An antibody Fv against a HicA family toxin

The starting design was an antibody Fv that sat on a surface made mostly of loops on its target, a type II toxin-antitoxin system HicA family toxin from Bacteroidota. All structures and binding outcomes here were predicted by computer, and none was measured.

Target sequence: MFKYTANNLKKLETLLHEAGYIVRYEKGHFVSGYCVLEQKRVIVVNKYFEAESRINSLLEIMNQLPINEEELSEASRTFLAHNHLQTVKA

Starting design: VH: EVQLVQSGAEVKKPGESLKISCKGSGYTSKNFAIGWVRQMPGKGLEWMGLIASGTGEIEYSPSFQGQVTISADKSITTAYLQWSSLKASDTAMYYCARSDLDSNMGVDSWGQGTLVTVSS VL: DIVMTQTPLSSPVTLGQPASISCRSSQSLLYVDGSNLLSWLQQRPGQPPRLLIYEASKRFSGVPDRFSGSGAGTDFTLKISRVEAEDVGVYYCMQTLQEPVTFGGGTKVEIK

Folding the sequences together gives this model.
């Protein structure tokens, strides 16, 4: 099924960037989260997480965020479809 | 219930090496860090650094970089704090402490402390 | 580094009376999810620190409800509504928003 690999992490990051989100990796003692800061859509992932935990963080946050699939590249849309990932319409 | 059990008190002379341990149990979160905190006699708390469970990454406070070595076993259930050459000024209580990185609780568990006494 | 400043340094209190401890940070402790990453620790004489309050105002499991935290941004307060004998010790604020983790200088609560 879906594999928690470094390549899939990079594909998720690319997809979220295409959708207008900034993914930041920060060291701290917190759970990953999302905010709008000065009109920027910022996702913070705990930098201490390995690839699987980073992927899970992004998927959990992504399920709560609007994504306009029309703004995604064909590669990112294919990635969504191939892995059966759902989005909240923008 | 998270428990952190530290190795026993140490009495050492300047120049000697020392490695103290912190063994954790009862963890419910996948992502955690084991940190070390110094408390000099009659003083407050100073964060020394940590080792993170996910990446195995070790981070030092700038004040302690190069002064100590933080390490752990492969599963990061036992963490270690190590000096290659102790000084009298290393006399202090040393705590290990766990941070739950799957929540915002921060540092939520503390070991009982290891008293290190360094005197000639 | 985020500097944490606690006041007072010492708080002698009559048994059964309230105590209030202030903590100020050199920069905001507000995290992206809207929470403030400020904790309060208690260290009883001869014991390790223990977590009392996290996210500025949430009591940790097993902490009596006479302990309450408040504040946001850079200014935070720990209150003990009725000080009991077992509350004697040193209290620290601690920020966990960014590393290095930093602590206030401590406030000694004692019975007068």

Numbering is sequential along each chain and follows no antibody scheme. Binder residues are marked VH or VL, and unmarked residues belong to the target.

The target's H29 lay among VH S99 and VH L101 of CDR-H3 and VL T96, VL E99 and VL V101 of CDR-L3. Y48 rested against CDR-H2, where VH E57 and VH E59 also formed salt bridges with K27. CDR-L1 covered a largely nonpolar patch of F30, V31, G33, C35 and V44. In CDR-H1, VH K30 paired with E50 and E52, and VH N31 met F49 and S53.

Swapped into the starting design, VH L50F and VH G106K greatly impaired predicted binding. The leucine had lain against Y48, and the glycine had grazed H29. The mutant could not be placed reliably on the target, so its contacts were unknown. Both mutations added bulk, and either may have crowded those two target rings.

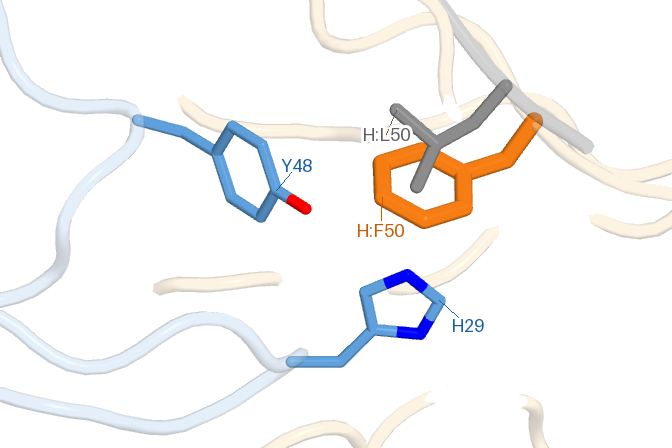
VH L50F near target H29 and Y48, with the old side chain in gray, the new one in orange and target residues in blue. Dashes in these pictures mark polar contacts in a single prediction; the description keeps to bonds found in a majority of the models.

The bottom line on VL E99D was improved predicted binding. The aspartate kept the glutamate's hydrogen bonds to H29 and Y48 and added a backbone hydrogen bond with K27. It no longer pressed against H29, which now met the framework residue VH W47, while VH L101 gained contact with F49. A side chain one carbon shorter probably let the target loop settle closer with the same polar partners. This mutant became the best design so far.

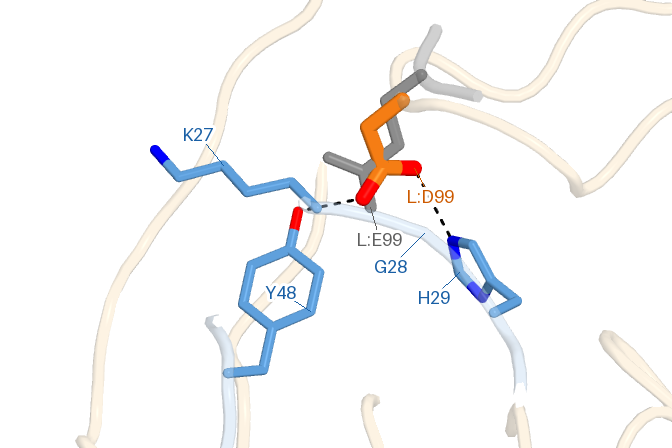
VL E99D with target K27, G28, H29 and Y48.

The outcome of VH S99A, VH D102N and VL Q98Y was a much less stable modelled complex. VH A99 still touched H29 but lacked the hydroxyl that had hydrogen-bonded to it. VH N102 stayed at the margin of V31 and F49, and VL Y98 gave up faint contacts with K27 and G28. VH S103 also lost a backbone bond to V31. The missing bond to H29 was a plausible cause, though it was not tested alone.

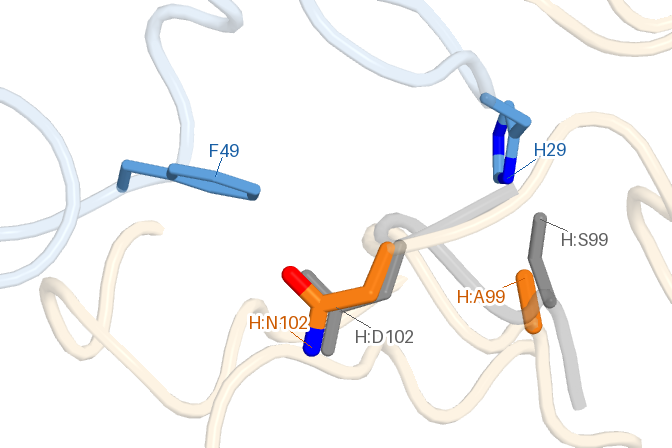
VH S99A and VH D102N with target H29 and F49.

For VH N31D with VH L101Y, the short version was that binding was likely far worse. The aspartate kept the contacts with F49 and S53 but brought a negative charge close to E50. The tyrosine met H29, Y48 and F49 just as leucine had, and VL D99 lost its backbone bond with K27. Charge repulsion, an oversized ring or both could have been responsible.

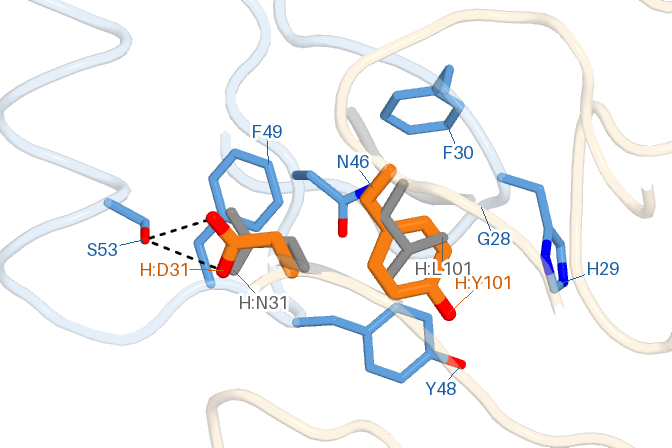
VH L101Y and VH N31D with target residues including H29, Y48, F49 and S53.

Introduced into the best design so far, VH E59R impaired predicted binding. The glutamate's salt bridge with K27 gave way to two neighboring positive charges, and the backbone bond between VL D99 and K27 disappeared. The arginine did lie against K27 and Y48, but that apparently could not make up for reversing the charge.

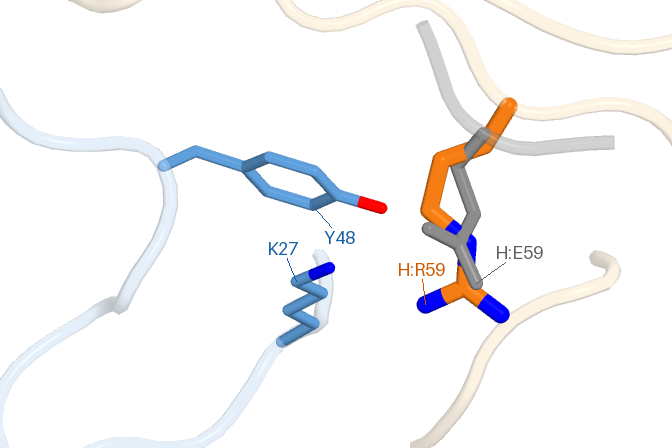
VH E59R with target K27 and Y48.

The bottom line on VL V32I was that predicted binding was essentially unaffected. Isoleucine kept the valine's contacts with G33, Y34, C35 and V44 and also reached V42. Meanwhile, the backbone bonds from VH S103 to V31 and from VL D99 to K27 were lost. Gains and losses may have cancelled, and the valine stayed.

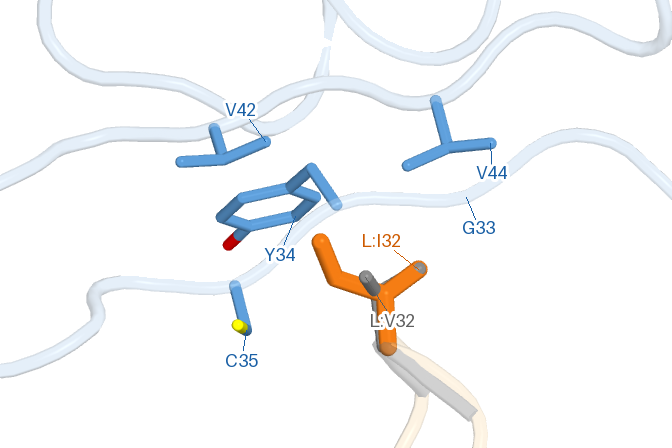
VL V32I with target G33, Y34, C35, V42 and V44.

Together, VL V32W and VL D99N destabilized the modelled complex. Tryptophan covered the valine's patch plus S32. Asparagine still hydrogen-bonded to H29 and Y48 but lost the close fit against Y48 and the backbone bond with K27. Despite some new contacts elsewhere, H29 lost its packing with VH L101 and its backbone bond with VL T96. This suggested a looser hold on that loop, to which either mutation could have contributed.

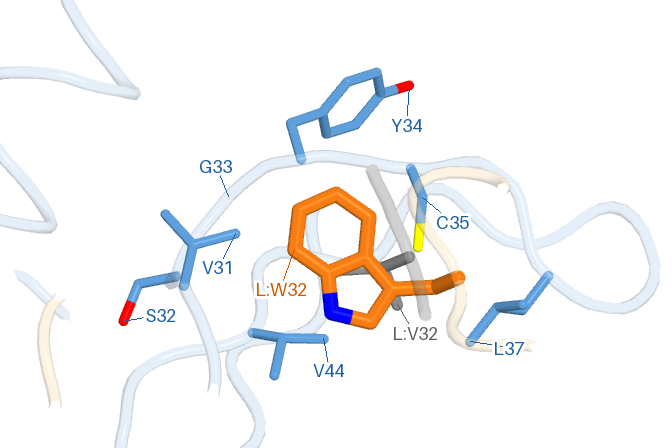
VL V32W with target residues including S32, G33, Y34, C35 and V44.

The short version for VH S103T with VL D33I was likely better binding. VL D33 had only brushed Y34, whereas the isoleucine settled against G33. The threonine gave up the serine's backbone bond with V31, although neighboring VH N104 now packed against that residue. Replacing a charge beside a nonpolar patch may have helped, but the two effects were not separated. Both mutations were carried forward.

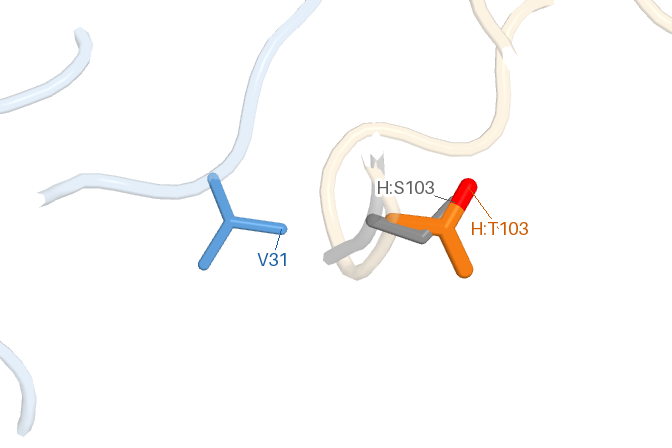
VH S103T with target V31.

Swapped into the best design so far, VH E59Y and VH G106L severely impaired predicted binding. No dependable arrangement of the complex emerged. The tyrosine removed an acid that had paired with K27, and the leucine put a side chain where glycine had skirted H29. Either could have hurt, and both substitutions tried at VH G106 were consistent with there being little room.

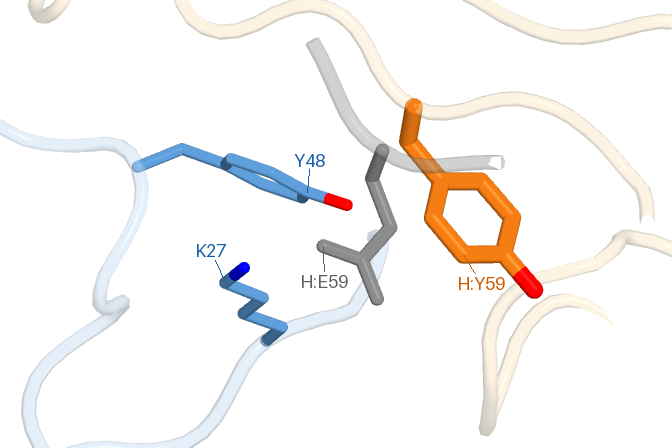
VH E59Y with target K27 and Y48.

The bottom line on VH T55S, VH D102Y and VH M105E was improved predicted binding. Where threonine had simply leaned on Y48, serine hydrogen-bonded to its backbone, and VH E57 gained packing against the same residue. VH Y102 lay against F49, an aromatic neighbor that the aspartate had hardly reached. VH position 105 made no lasting target contact before or after. The gain plausibly came from a better fit around Y48 and F49, and all three mutations were kept.

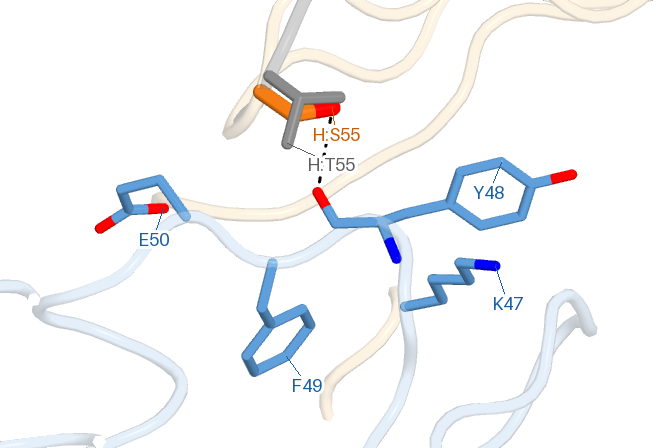
VH T55S with target K47, Y48, F49 and E50.

The outcome of VH Y102D and VH T103S, which both restored starting residues, was a less stable predicted complex. The aspartate lost the tyrosine's packing with F49. The serine, like the threonine, only skimmed H29, F30 and V31, and did not recover its earlier backbone bond. This supported a role for the ring at VH position 102 without isolating it.

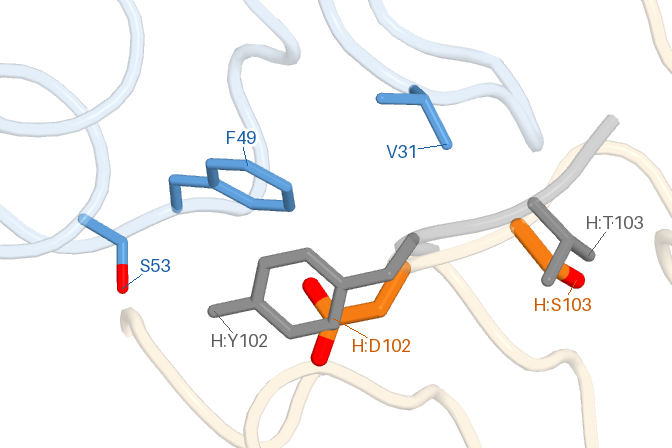
VH Y102D and VH T103S with target V31, F49 and S53.

In short, VL Y31T with VL V32L likely worsened binding. The tyrosine had rested on F30 and V44 and hydrogen-bonded to the backbone of V31 and G33, while threonine held none of these contacts. The leucine kept C35 and V44 but traded G33 and Y34 for the target's R24 and L37. VH N104 also came away from F30, and VL D99 from K27. Threonine was probably too short to stand in for the ring.

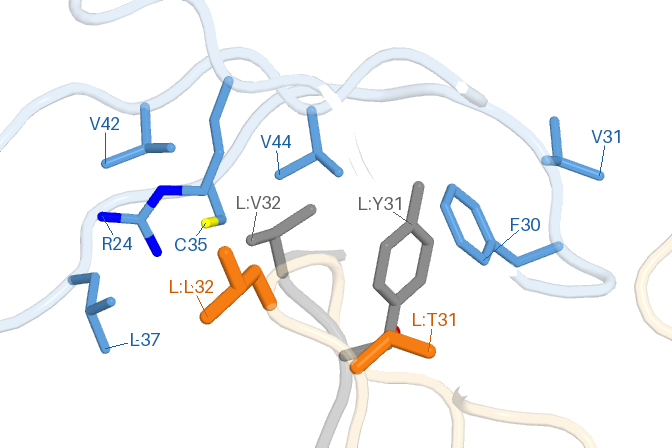
VL V32L and VL Y31T with target residues including R24, F30, V31, C35 and V44.

Placed in the best design so far, VH S99I and VH N104I sharply weakened predicted binding. The serine had hydrogen-bonded to H29, and the asparagine to the backbone of V31 while lying against F30 and V31. The mutant had no trustworthy docked position to inspect. Isoleucine side chains cannot form either bond, so lost polar pairing was a reasonable guess.

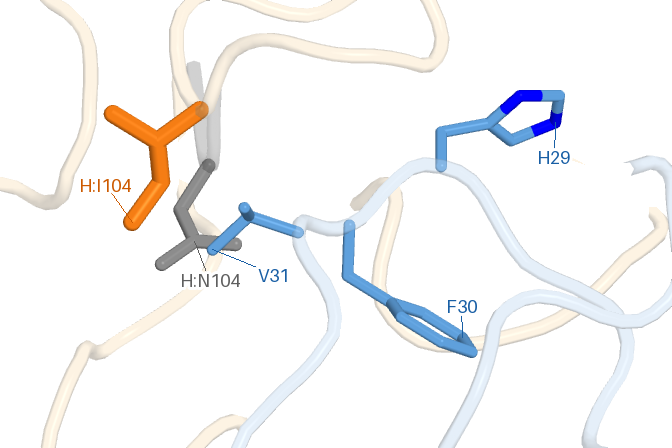
VH N104I with target H29, F30 and V31.

The bottom line on VH L50F, VH S99I and VH N104S was far poorer predicted binding. The original residues had engaged Y48, H29 and the F30 and V31 pair, respectively, and the new complex was too uncertain to show what replaced those contacts. VH L50F and VH S99I had each appeared in an earlier large loss, but never alone, so the blame could not be divided.

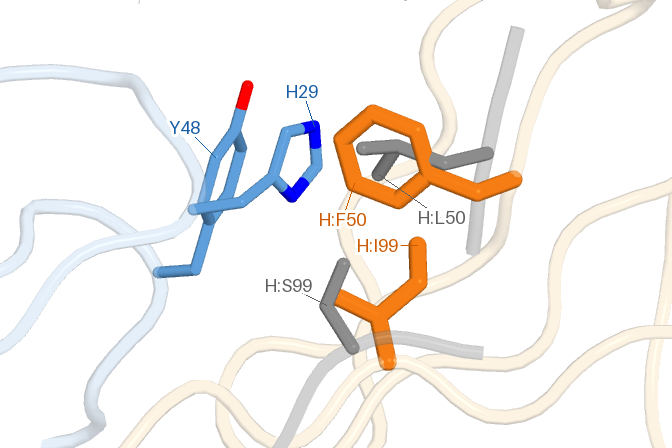
VH L50F and VH S99I with target H29 and Y48.

Combining VH F32Y, VH G54R and VH Y102E destabilized the modelled complex. VH position 32 stayed off the target. The arginine formed salt bridges with E50 and E52, which glycine could not, but VH K30 lost its own bridges to them, so the new pairs seemed merely to replace the old. VH S55 also lost its backbone-to-backbone bond with Y48, and VH E102 scarcely reached F49, where the tyrosine had packed.

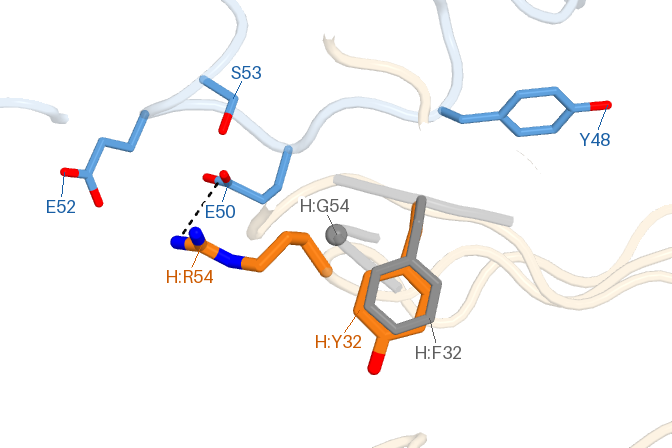
VH G54R and VH F32Y with target Y48, E50, E52 and S53.

The short version for VH Y102D, VH T103L and VL L37I was likely much worse binding. The aspartate again gave up packing with F49, and VH position 103 remained peripheral. VL I37 lost the leucine's contact with F30, which VH N104 also stopped covering. Loosening the fit at both target phenylalanines might explain the size of the drop.

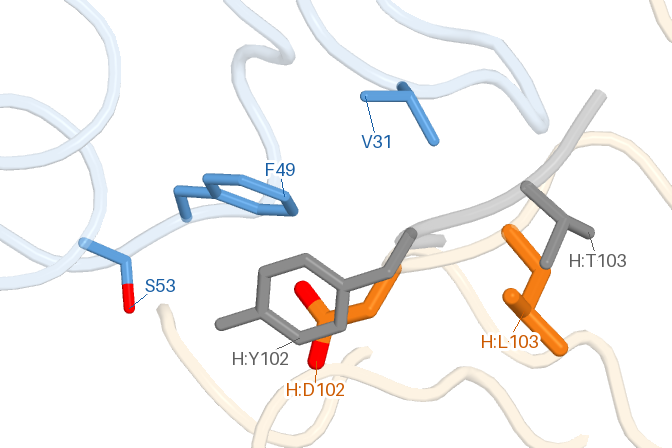
VH Y102D and VH T103L with target V31, F49 and S53.

Swapped into the best design so far, VL Y31F impaired predicted binding. The ring still sat on F30 and V44, but the hydrogen bonds to the backbone of V31 and G33 were gone. VL V32 also lost Y34, and VL D99 no longer packed against K27. Since only a hydroxyl had been removed, that group appeared to help fasten CDR-L1 to the target loop.

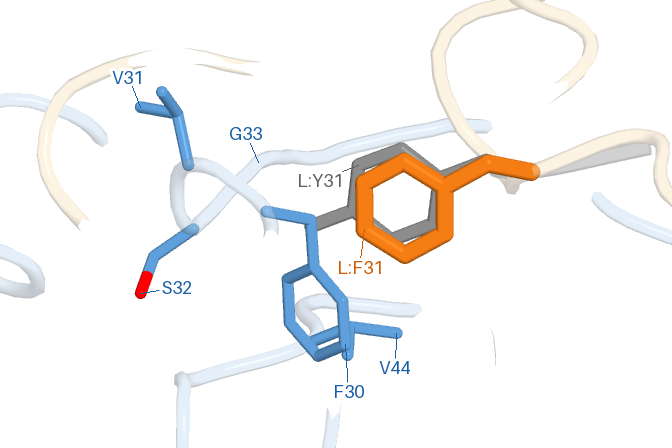
VL Y31F with target F30, V31, S32, G33 and V44.

The bottom line on VH N104D was much poorer predicted binding. Aspartate lost the asparagine's packing with F30 and V31 and its hydrogen bond to the V31 backbone. VL Y31 gained contact with V31 but lost its bond to G33. Aspartate and asparagine are nearly the same size, so the likely cause was exchanging a neutral hydrogen-bond donor for a negative charge beside nonpolar residues.

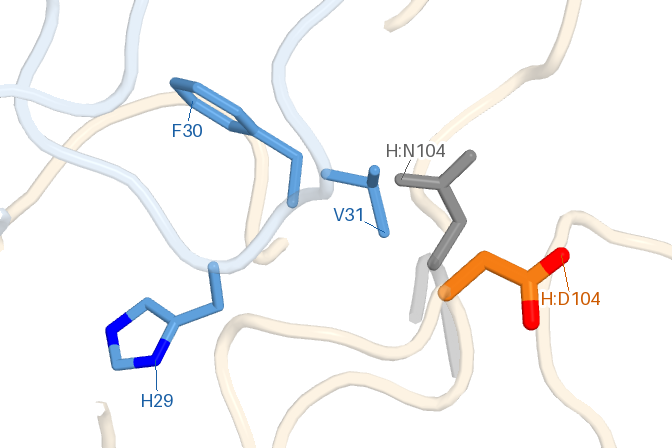
VH N104D with target H29, F30 and V31.

The best design overall carried VH T55S, VH D102Y, VH S103T, VH M105E, VL D33I and VL E99D. It was predicted to bind far better than the starting design, and its interface was modelled with confidence.

Final design: VH: EVQLVQSGAEVKKPGESLKISCKGSGYTSKNFAIGWVRQMPGKGLEWMGLIASGSGEIEYSPSFQGQVTISADKSITTAYLQWSSLKASDTAMYYCARSDLYTNEGVDSWGQGTLVTVSS VL: DIVMTQTPLSSPVTLGQPASISCRSSQSLLYVIGSNLLSWLQQRPGQPPRLLIYEASKRFSGVPDRFSGSGAGTDFTLKISRVEAEDVGVYYCMQTLQDPVTFGGGTKVEIK

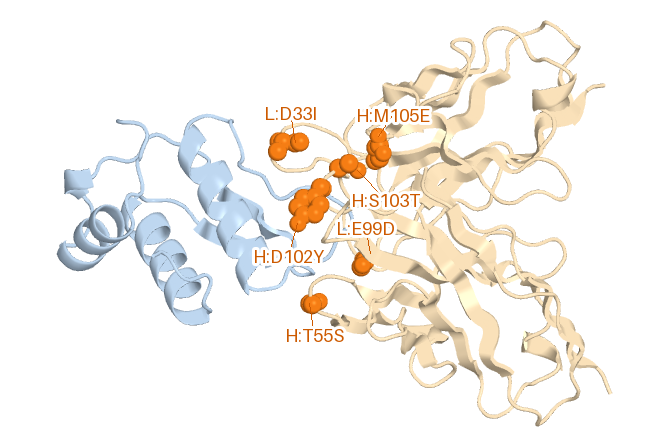
The whole final complex, with the target in pale blue, the binder in pale orange and the side chains that differ from the start as orange spheres.

The predictions favored a binder that hydrogen-bonded to the backbone of the target's loops while fitting closely around H29, F30, Y48 and F49. Single mutations gave the clearest preferences: a short acid at VL 99 beside K27, H29 and Y48, a tyrosine with its hydroxyl at VL 31, a neutral amide at VH 104, and an acid over a base at VH 59, opposite K27. At VL 32, valine and isoleucine served about equally well.

With less certainty, because the mutations came in groups, the predictions also favored small hydroxyl side chains at VH 55 and VH 99, an aromatic ring at VH 102 against F49, a nonpolar residue at VL 33, and leucines at VH 50, VH 101 and VL 37. They argued against extra bulk around H29 and Y48, including at VH G106, against like charges beside K27 or E50, and against new contacts that came at the expense of existing ones.